# Mutating a minibinder against a bacterial nucleotidyltransferase

The surface this minibinder covers on a bacterial nucleotidyltransferase is an exposed β-strand, flanked by loops and by helices rich in charged side chains. All structures and outcomes here are computed by a structural model, so they are plausible but untested.

Target: MYKYVEDKQFLSRMRSLCGEIMQDLCHTLKEEYDIGASFYLVGSGARNLILQNANQPIDLDYNLEITRIDDWEDCKEIKECVRKAFNIVLREYGWSDCQDSTSSLTTEKRHFNQGNSTEFSMDICIVCEDTDGNYHRLIHDKRCFPNRYFWNQAPNSRNIREKAKYIKEKGKWTLVREQYLKIKKQYLTSNDYNHSSFICYIEAVNNVYNSRKHWN

Starting binder: MTITITITRRDDGDDVAYYIEIKVSQDDPDGNEYYQSYLEAPPGSDAERLRALGDHIEKFRRRHVLL

Predicted starting complex, target first:
Amino acid sequence: MYKYVEDKQFLSRMRSLCGEIMQDLCHTLKEEYDIGASFYLVGSGARNLILQNANQPIDLDYNLEITRIDDWEDCKEIKECVRKAFNIVLREYGWSDCQDSTSSLTTEKRHFNQGNSTEFSMDICIVCEDTDGNYHRLIHDKRCFPNRYFWNQAPNSRNIREKAKYIKEKGKWTLVREQYLKIKKQYLTSNDYNHSSFICYIEAVNNVYNSRKHWN
Amino acid sequence: MTITITITRRDDGDDVAYYIEIKVSQDDPDGNEYYQSYLEAPPGSDAERLRALGDHIEKFRRRHVLL
């Protein structure tokens, strides 16, 4: 059964801890590698659309934005520096080293020893912004021999953000939450794991926005 | 809705750092919003570093379409 996580104290604790880890990561990148970075909590964690299916862990998605580096094109070195810095930070918190996946660095599952013991993990996507304001994601393509690392331009989401703002300004965000839950349930109950939370979010926002003349 | 902007100047003698954390928390009946970002200013004069923190506030606003 899928439902929104409604434990506000747990969400606050989880987000606060993970935000501290991300601040430490940015600091470590500066100190160890002279890399400038910032971060943003993104995805369902930022939109307060965190769903829980019984016993499944929560994933918190962060964009780590590289803002200053000597060599923007050495994508392998960039990811290695971030991975090494992240592992330094994780070890200080007593966490295991992160996993290097295609589009991210992912932590082990953790839980609090007291209170809500729901498991959670962090998923860090390395990004940069080009001079036109477009975001690029650092990709580690493991299917190639040798493995390839490159900047891949992320989809433009500007019009979705404007639609979301309009819905919120009209006090109708609950309709988006209802649509997102419905869409996510449909994909999960059919074992369709190919539809990311972002795609489901886009669909939910568009559905609500496109039906706006029928609101009430 | 609570917007918290924390600007910190840390001076460890030989090393001065400027950084900003932005948190937005919104508790309303339609749902909760939570946004968070962080930037440490790049090296530069005090004026240049503070400007970089101000630019981050505008980037955060634009990205989240808050104001």

Initially, the binder's third strand pairs with the target backbone: Tyr34, Gln36 and Tyr38 hydrogen-bond to target Ala46, Leu41 and Phe39, respectively. The binder's helix covers target Tyr40. Each variant is made from and compared with the parent, the best design so far.

## H56F and R61M

This pair of helix mutations is predicted to be strongly deleterious. In the parent, His56 rests on target Tyr40, while Arg61 has no steady partner. The variant cannot be placed reliably on the target, so contacts cannot show which mutation is responsible.

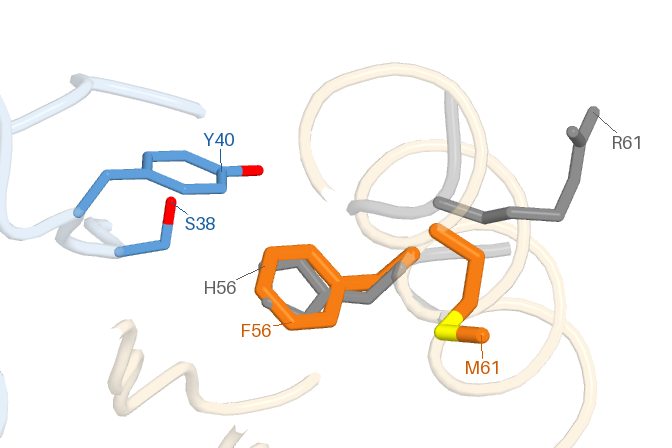
H56F and R61M overlaid on the parent's pose near target Ser38 and Tyr40, with old side chains gray, new ones orange and target residues blue. Here and below, any dashes link polar atoms that lie close in one sampled model; a bond that most other predictions lack is treated as absent in the text.

## D11S and S25D

Predicted affinity increases, and this variant becomes the parent. Neither position, in the first and second strands respectively, holds a target contact before or after, so the benefit may be indirect. Elsewhere, binder Gln36 gains a hydrogen bond to target Tyr62, while binder Tyr35 loses one to target Lys168.

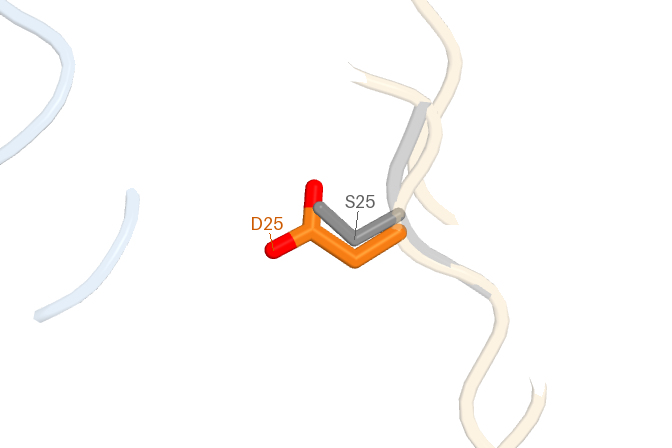
S25D, with no target residue near enough to draw.

## P29L and L39F

The variant is predicted to bind more tightly, and both mutations carry forward. In the binder's loop, Leu29 makes a backbone hydrogen bond to target Asn48 that proline lacked. Replacing proline frees the backbone, which may allow this. In the third strand, Phe39 only grazes target Ser38, against which leucine packed.

The binder also shifts, bringing its Arg10 to target Gln23 and its Asp15 to target Lys30. Neither mutation can be credited alone.

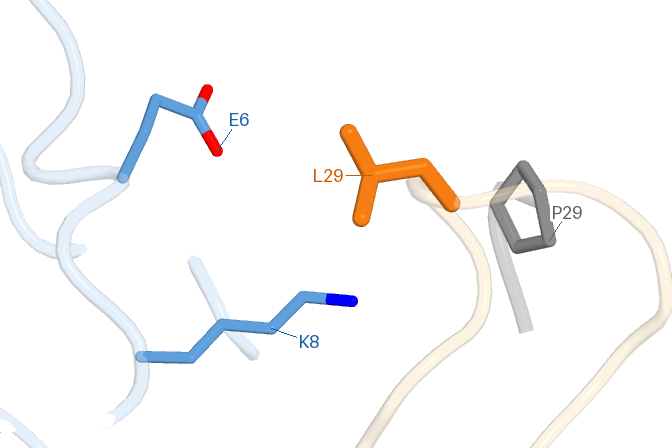
P29L with target Glu6 and Lys8.

## R10Q and D28Q

Predicted affinity decreases. Binder Arg10 hydrogen-bonds to and packs against target Gln23, and forms a salt bridge with target Asp24. Glutamine keeps only the hydrogen bond. Loop position 28 has only glancing contacts either way, so the lost charge pair is a plausible cause, though it is not isolated.

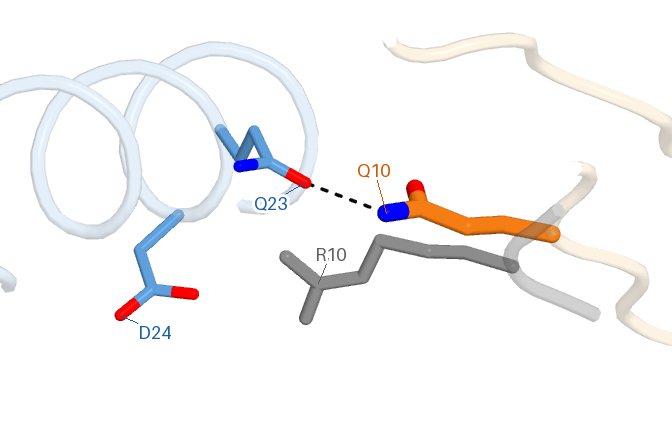
R10Q with target Gln23 and Asp24.

## Q26N

By the model, this variant is much less likely to bind. Binder Gln26, in a loop, merely brushes target Lys168, and the shorter asparagine has no stable contact. That difference hardly explains the result, but the whole binder moves, losing its Arg10 hydrogen bond to target Gln23 and its Asp15 salt bridge to target Lys30.

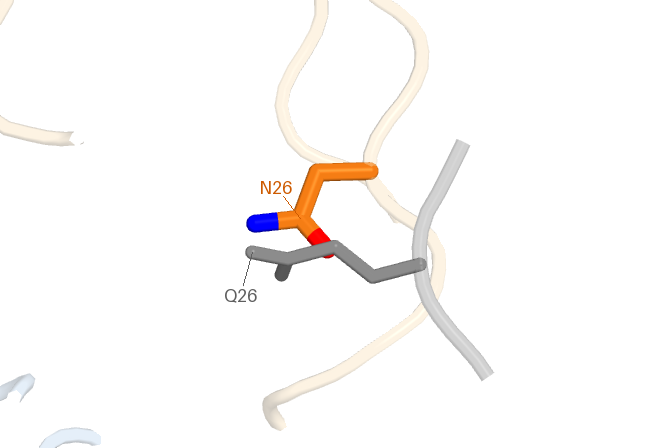
Q26N, with the parent overlaid on the new pose and no target residue close enough to draw.

## Q36V

Predicted affinity falls sharply. From the third strand, the Gln36 side chain hydrogen-bonds to target Tyr62 and the backbone of target Arg15. Valine preserves the backbone pairing and packing with target Leu41, but is short and nonpolar and makes neither side-chain bond. Although valine generally suits strands, this site appears to need glutamine's polar tip.

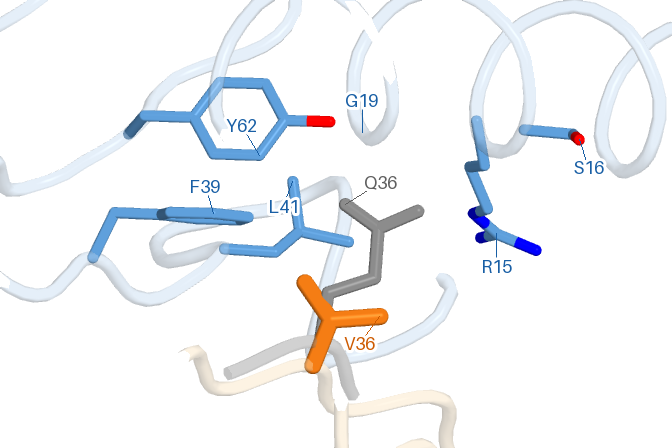
Q36V with target residues including Arg15, Leu41 and Tyr62.

## Q36F and R62K

The model predicts far weaker binding and finds no dependable placement for the binder. Phenylalanine cannot reproduce the side-chain hydrogen bonds of binder Gln36, and its ring may crowd the site. On the helix, Arg62 only skims target Arg161 in the parent, making the conservative R62K the less likely cause.

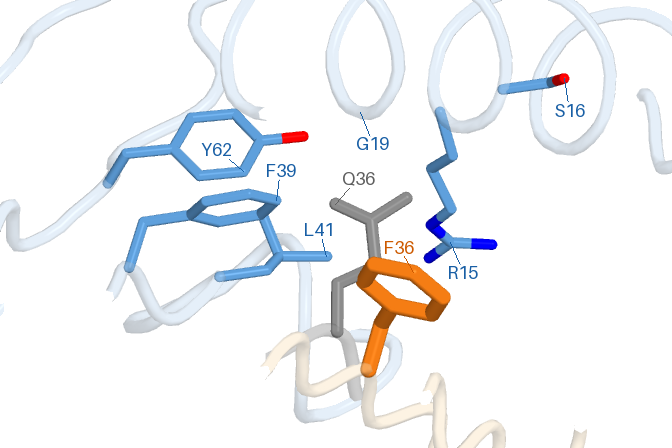
Q36F overlaid on the parent's pose near target Arg15, Leu41 and Tyr62.

## D30I

This loop mutation is predicted to be deleterious. Binder Asp30 hydrogen-bonds to target Thr174 and forms a salt bridge with target Arg177. Isoleucine loses both and scarcely reaches the arginine, suggesting that a hydrocarbon side chain is a poor match for this polar patch.

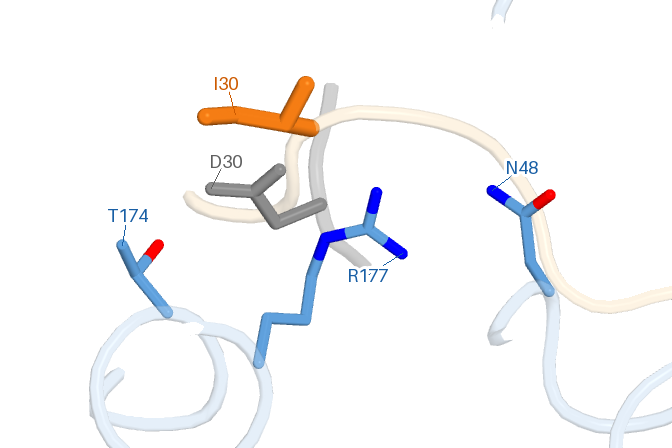
D30I with target Asn48, Thr174 and Arg177.

## Q36Y and S37V

Together these cause a large decrease in predicted affinity. Binder Tyr36 lies against target Arg15 and Leu41 but loses all of glutamine's hydrogen bonds, including the backbone pairing. Binder Val37 gives up serine's hydrogen bond to the backbone of target Phe39 and its close fit against target Tyr40. Both losses probably loosen the third strand's hold.

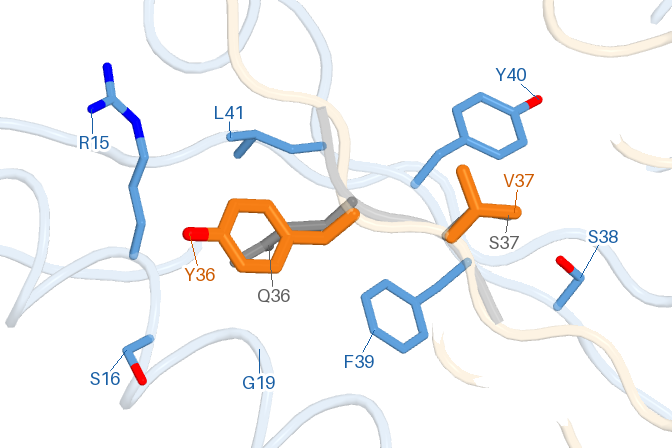
Q36Y and S37V with target residues including Arg15, Phe39, Tyr40 and Leu41.

## E33W and Y38F

Binding becomes much less likely, by the model, and the variant's position is uncertain. In the parent's third strand, Glu33 forms a salt bridge with target Lys168, and Tyr38 nestles against target Gln23, Cys26 and Phe39. Tryptophan replaces a charge with bulk, while phenylalanine removes a hydroxyl. Either could matter.

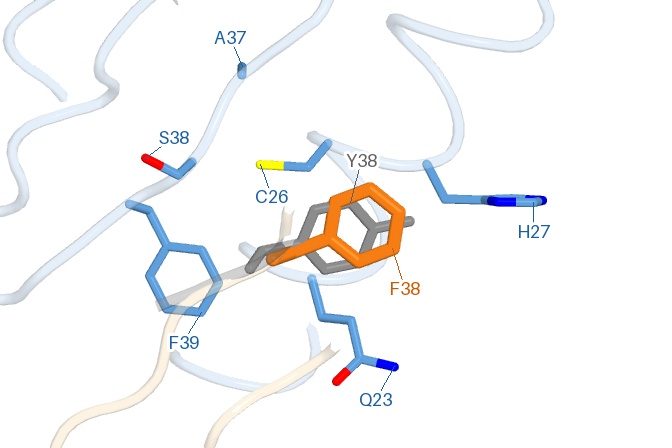
Y38F with target residues including Gln23, Cys26 and Phe39.

## N32R and E40R

Adding these arginines is predicted to be highly deleterious. Binder Asn32, in the loop, and Glu40, in the third strand, touch the target only lightly. Their replacements lie against target Lys8 and Lys30, respectively. The binder shifts, and its Asp15 loses the salt bridge to target Lys30. Repulsion between positive charges is a reasonable explanation.

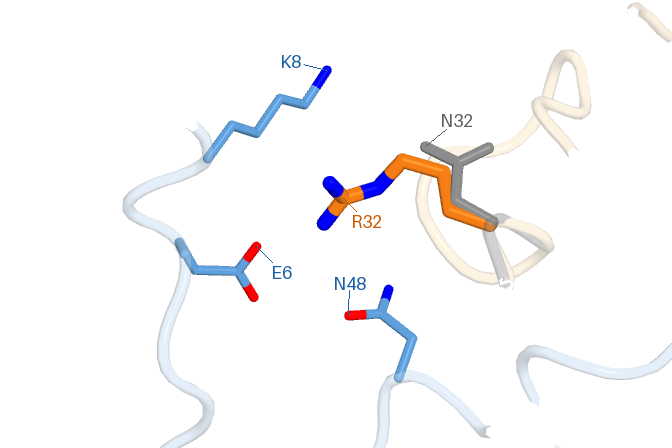
N32R with target Glu6, Lys8 and Asn48.

## R10K and Y34F

This pair is predicted to be roughly neutral, and the parent stays. Binder Lys10 loses arginine's bonds to target Gln23 and Asp24. Binder Phe34 keeps the backbone bond to target Ala46 and the packing against Arg15, but not against Leu41. New salt bridges from binder Glu40 to target Lys30 and Arg68 may offset the losses.

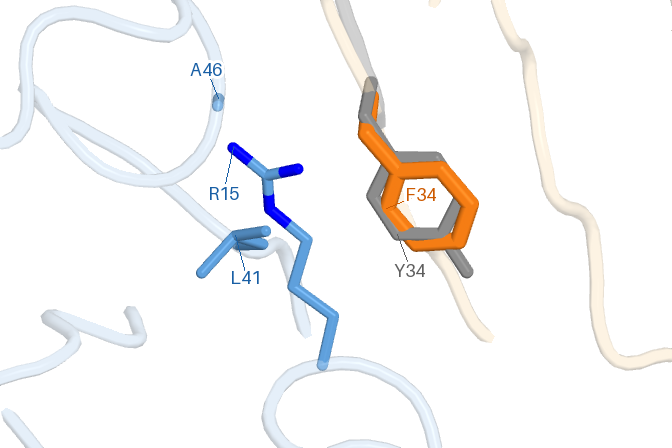
Y34F with target Arg15, Leu41 and Ala46.

## Y38I

The variant is predicted to bind far more weakly, with no trustworthy pose. Binder Tyr38 both pairs with the target strand and lies against target Gln23, Cys26 and Phe39. Shorter, branched isoleucine probably cannot cover the surface that the flat ring does.

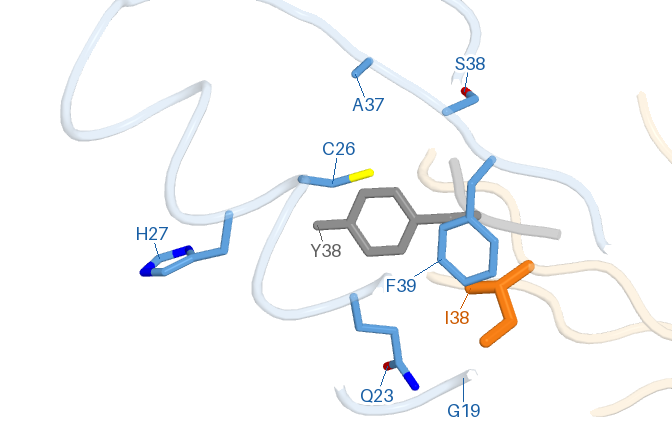
Y38I overlaid on the parent's pose near target Gln23, Cys26 and Phe39.

## H56F

Alone, this helix mutation is predicted to be beneficial, and it joins the parent. Like histidine, Phe56 sits against target Tyr40, and its less polar ring may suit that aromatic neighbor better. Binder Asp12 and Asp28 gain hydrogen bonds to target His27 and Thr174, respectively, although binder Tyr38 loses its backbone pairing with target Phe39.

The earlier loss with H56F and R61M may therefore reflect R61M, or the different parent used there.

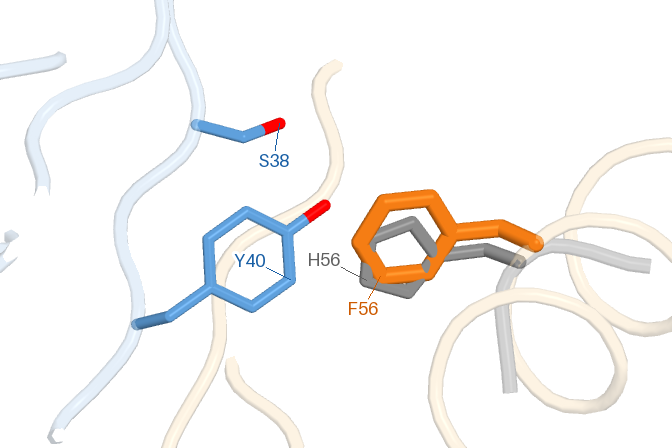
H56F with target Ser38 and Tyr40.

## Y19N and K59R

Predicted affinity goes down. In the second strand, Tyr19 contacts target Gln23 and Phe39. Asparagine adds a hydrogen bond to the former but no longer reaches the latter. On the helix, Arg59 retains lysine's salt bridge to target Glu129, which points tentatively to the lost aromatic packing as the cause.

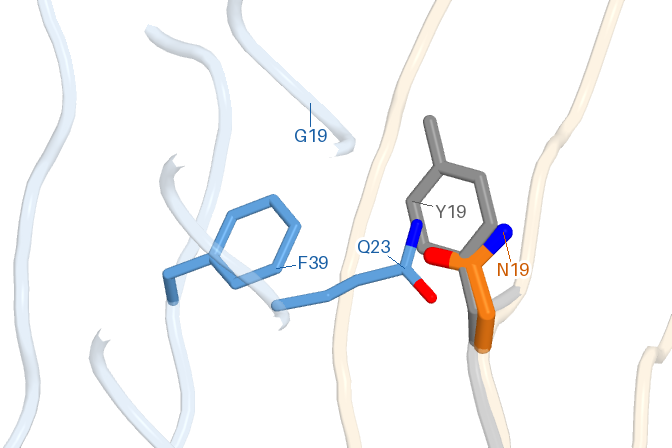
Y19N with target Gly19, Gln23 and Phe39.

## D30Y and S37D

The model rates this combination strongly deleterious. Binder Tyr30 leans on target Arg177 but lacks aspartate's salt bridge to it and its hydrogen bonds to target Asn48 and Thr174. Binder Asp37 still touches target Tyr40 but loses serine's bond to the Phe39 backbone, perhaps because a carboxylate cannot donate a hydrogen bond.

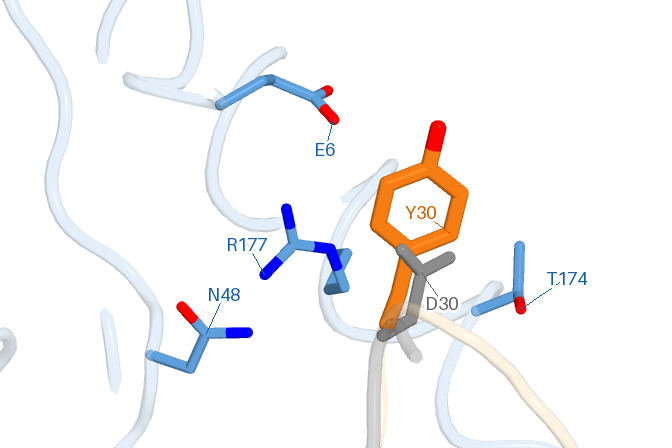
D30Y with target Glu6, Asn48, Thr174 and Arg177.

## The resulting design

The best design carries D11S, S25D, P29L, L39F and H56F. It is predicted to bind far more tightly than the starting binder, with a confidently modelled interface.

Final binder: MTITITITRRSDGDDVAYYIEIKVDQDDLDGNEYYQSYFEAPPGSDAERLRALGDFIEKFRRRHVLL

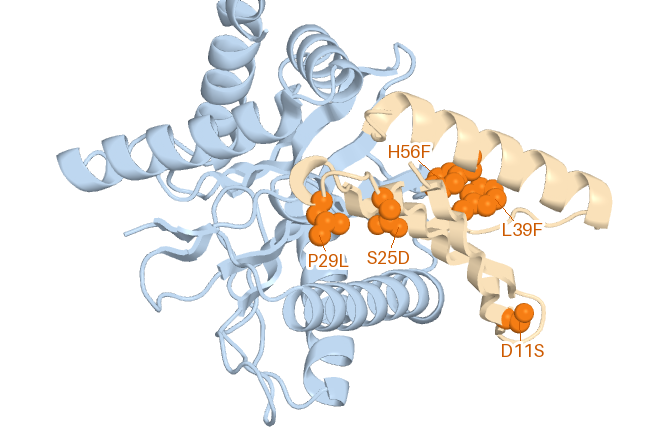
The final complex, with the target pale blue, the binder pale orange and the mutated side chains as orange spheres.

## What this target wants from a binder

The predictions favor a binder strand running along target residues 38 to 41. It carries glutamine at 36 to bond with target Arg15 and Tyr62, and tyrosine at 38 to cover target Gln23, Cys26 and Phe39. A small hydrogen-bond donor at binder position 37 and an aromatic ring at 19 also appear useful, though both are changed only in paired mutations.

Around that strand, the model prefers phenylalanine at binder position 56, joining Phe60 over target Tyr40, and aspartate at 30, facing target Thr174 and Arg177. Binder Asp15, Glu33 and Glu40 complement basic residues on the target.

The predictions argue against hydrophobic or aromatic replacements at binder positions 30 and 36, removing the ring at 38, shortening Gln26 and, probably, placing positive charges beside target Lys8 and Lys30.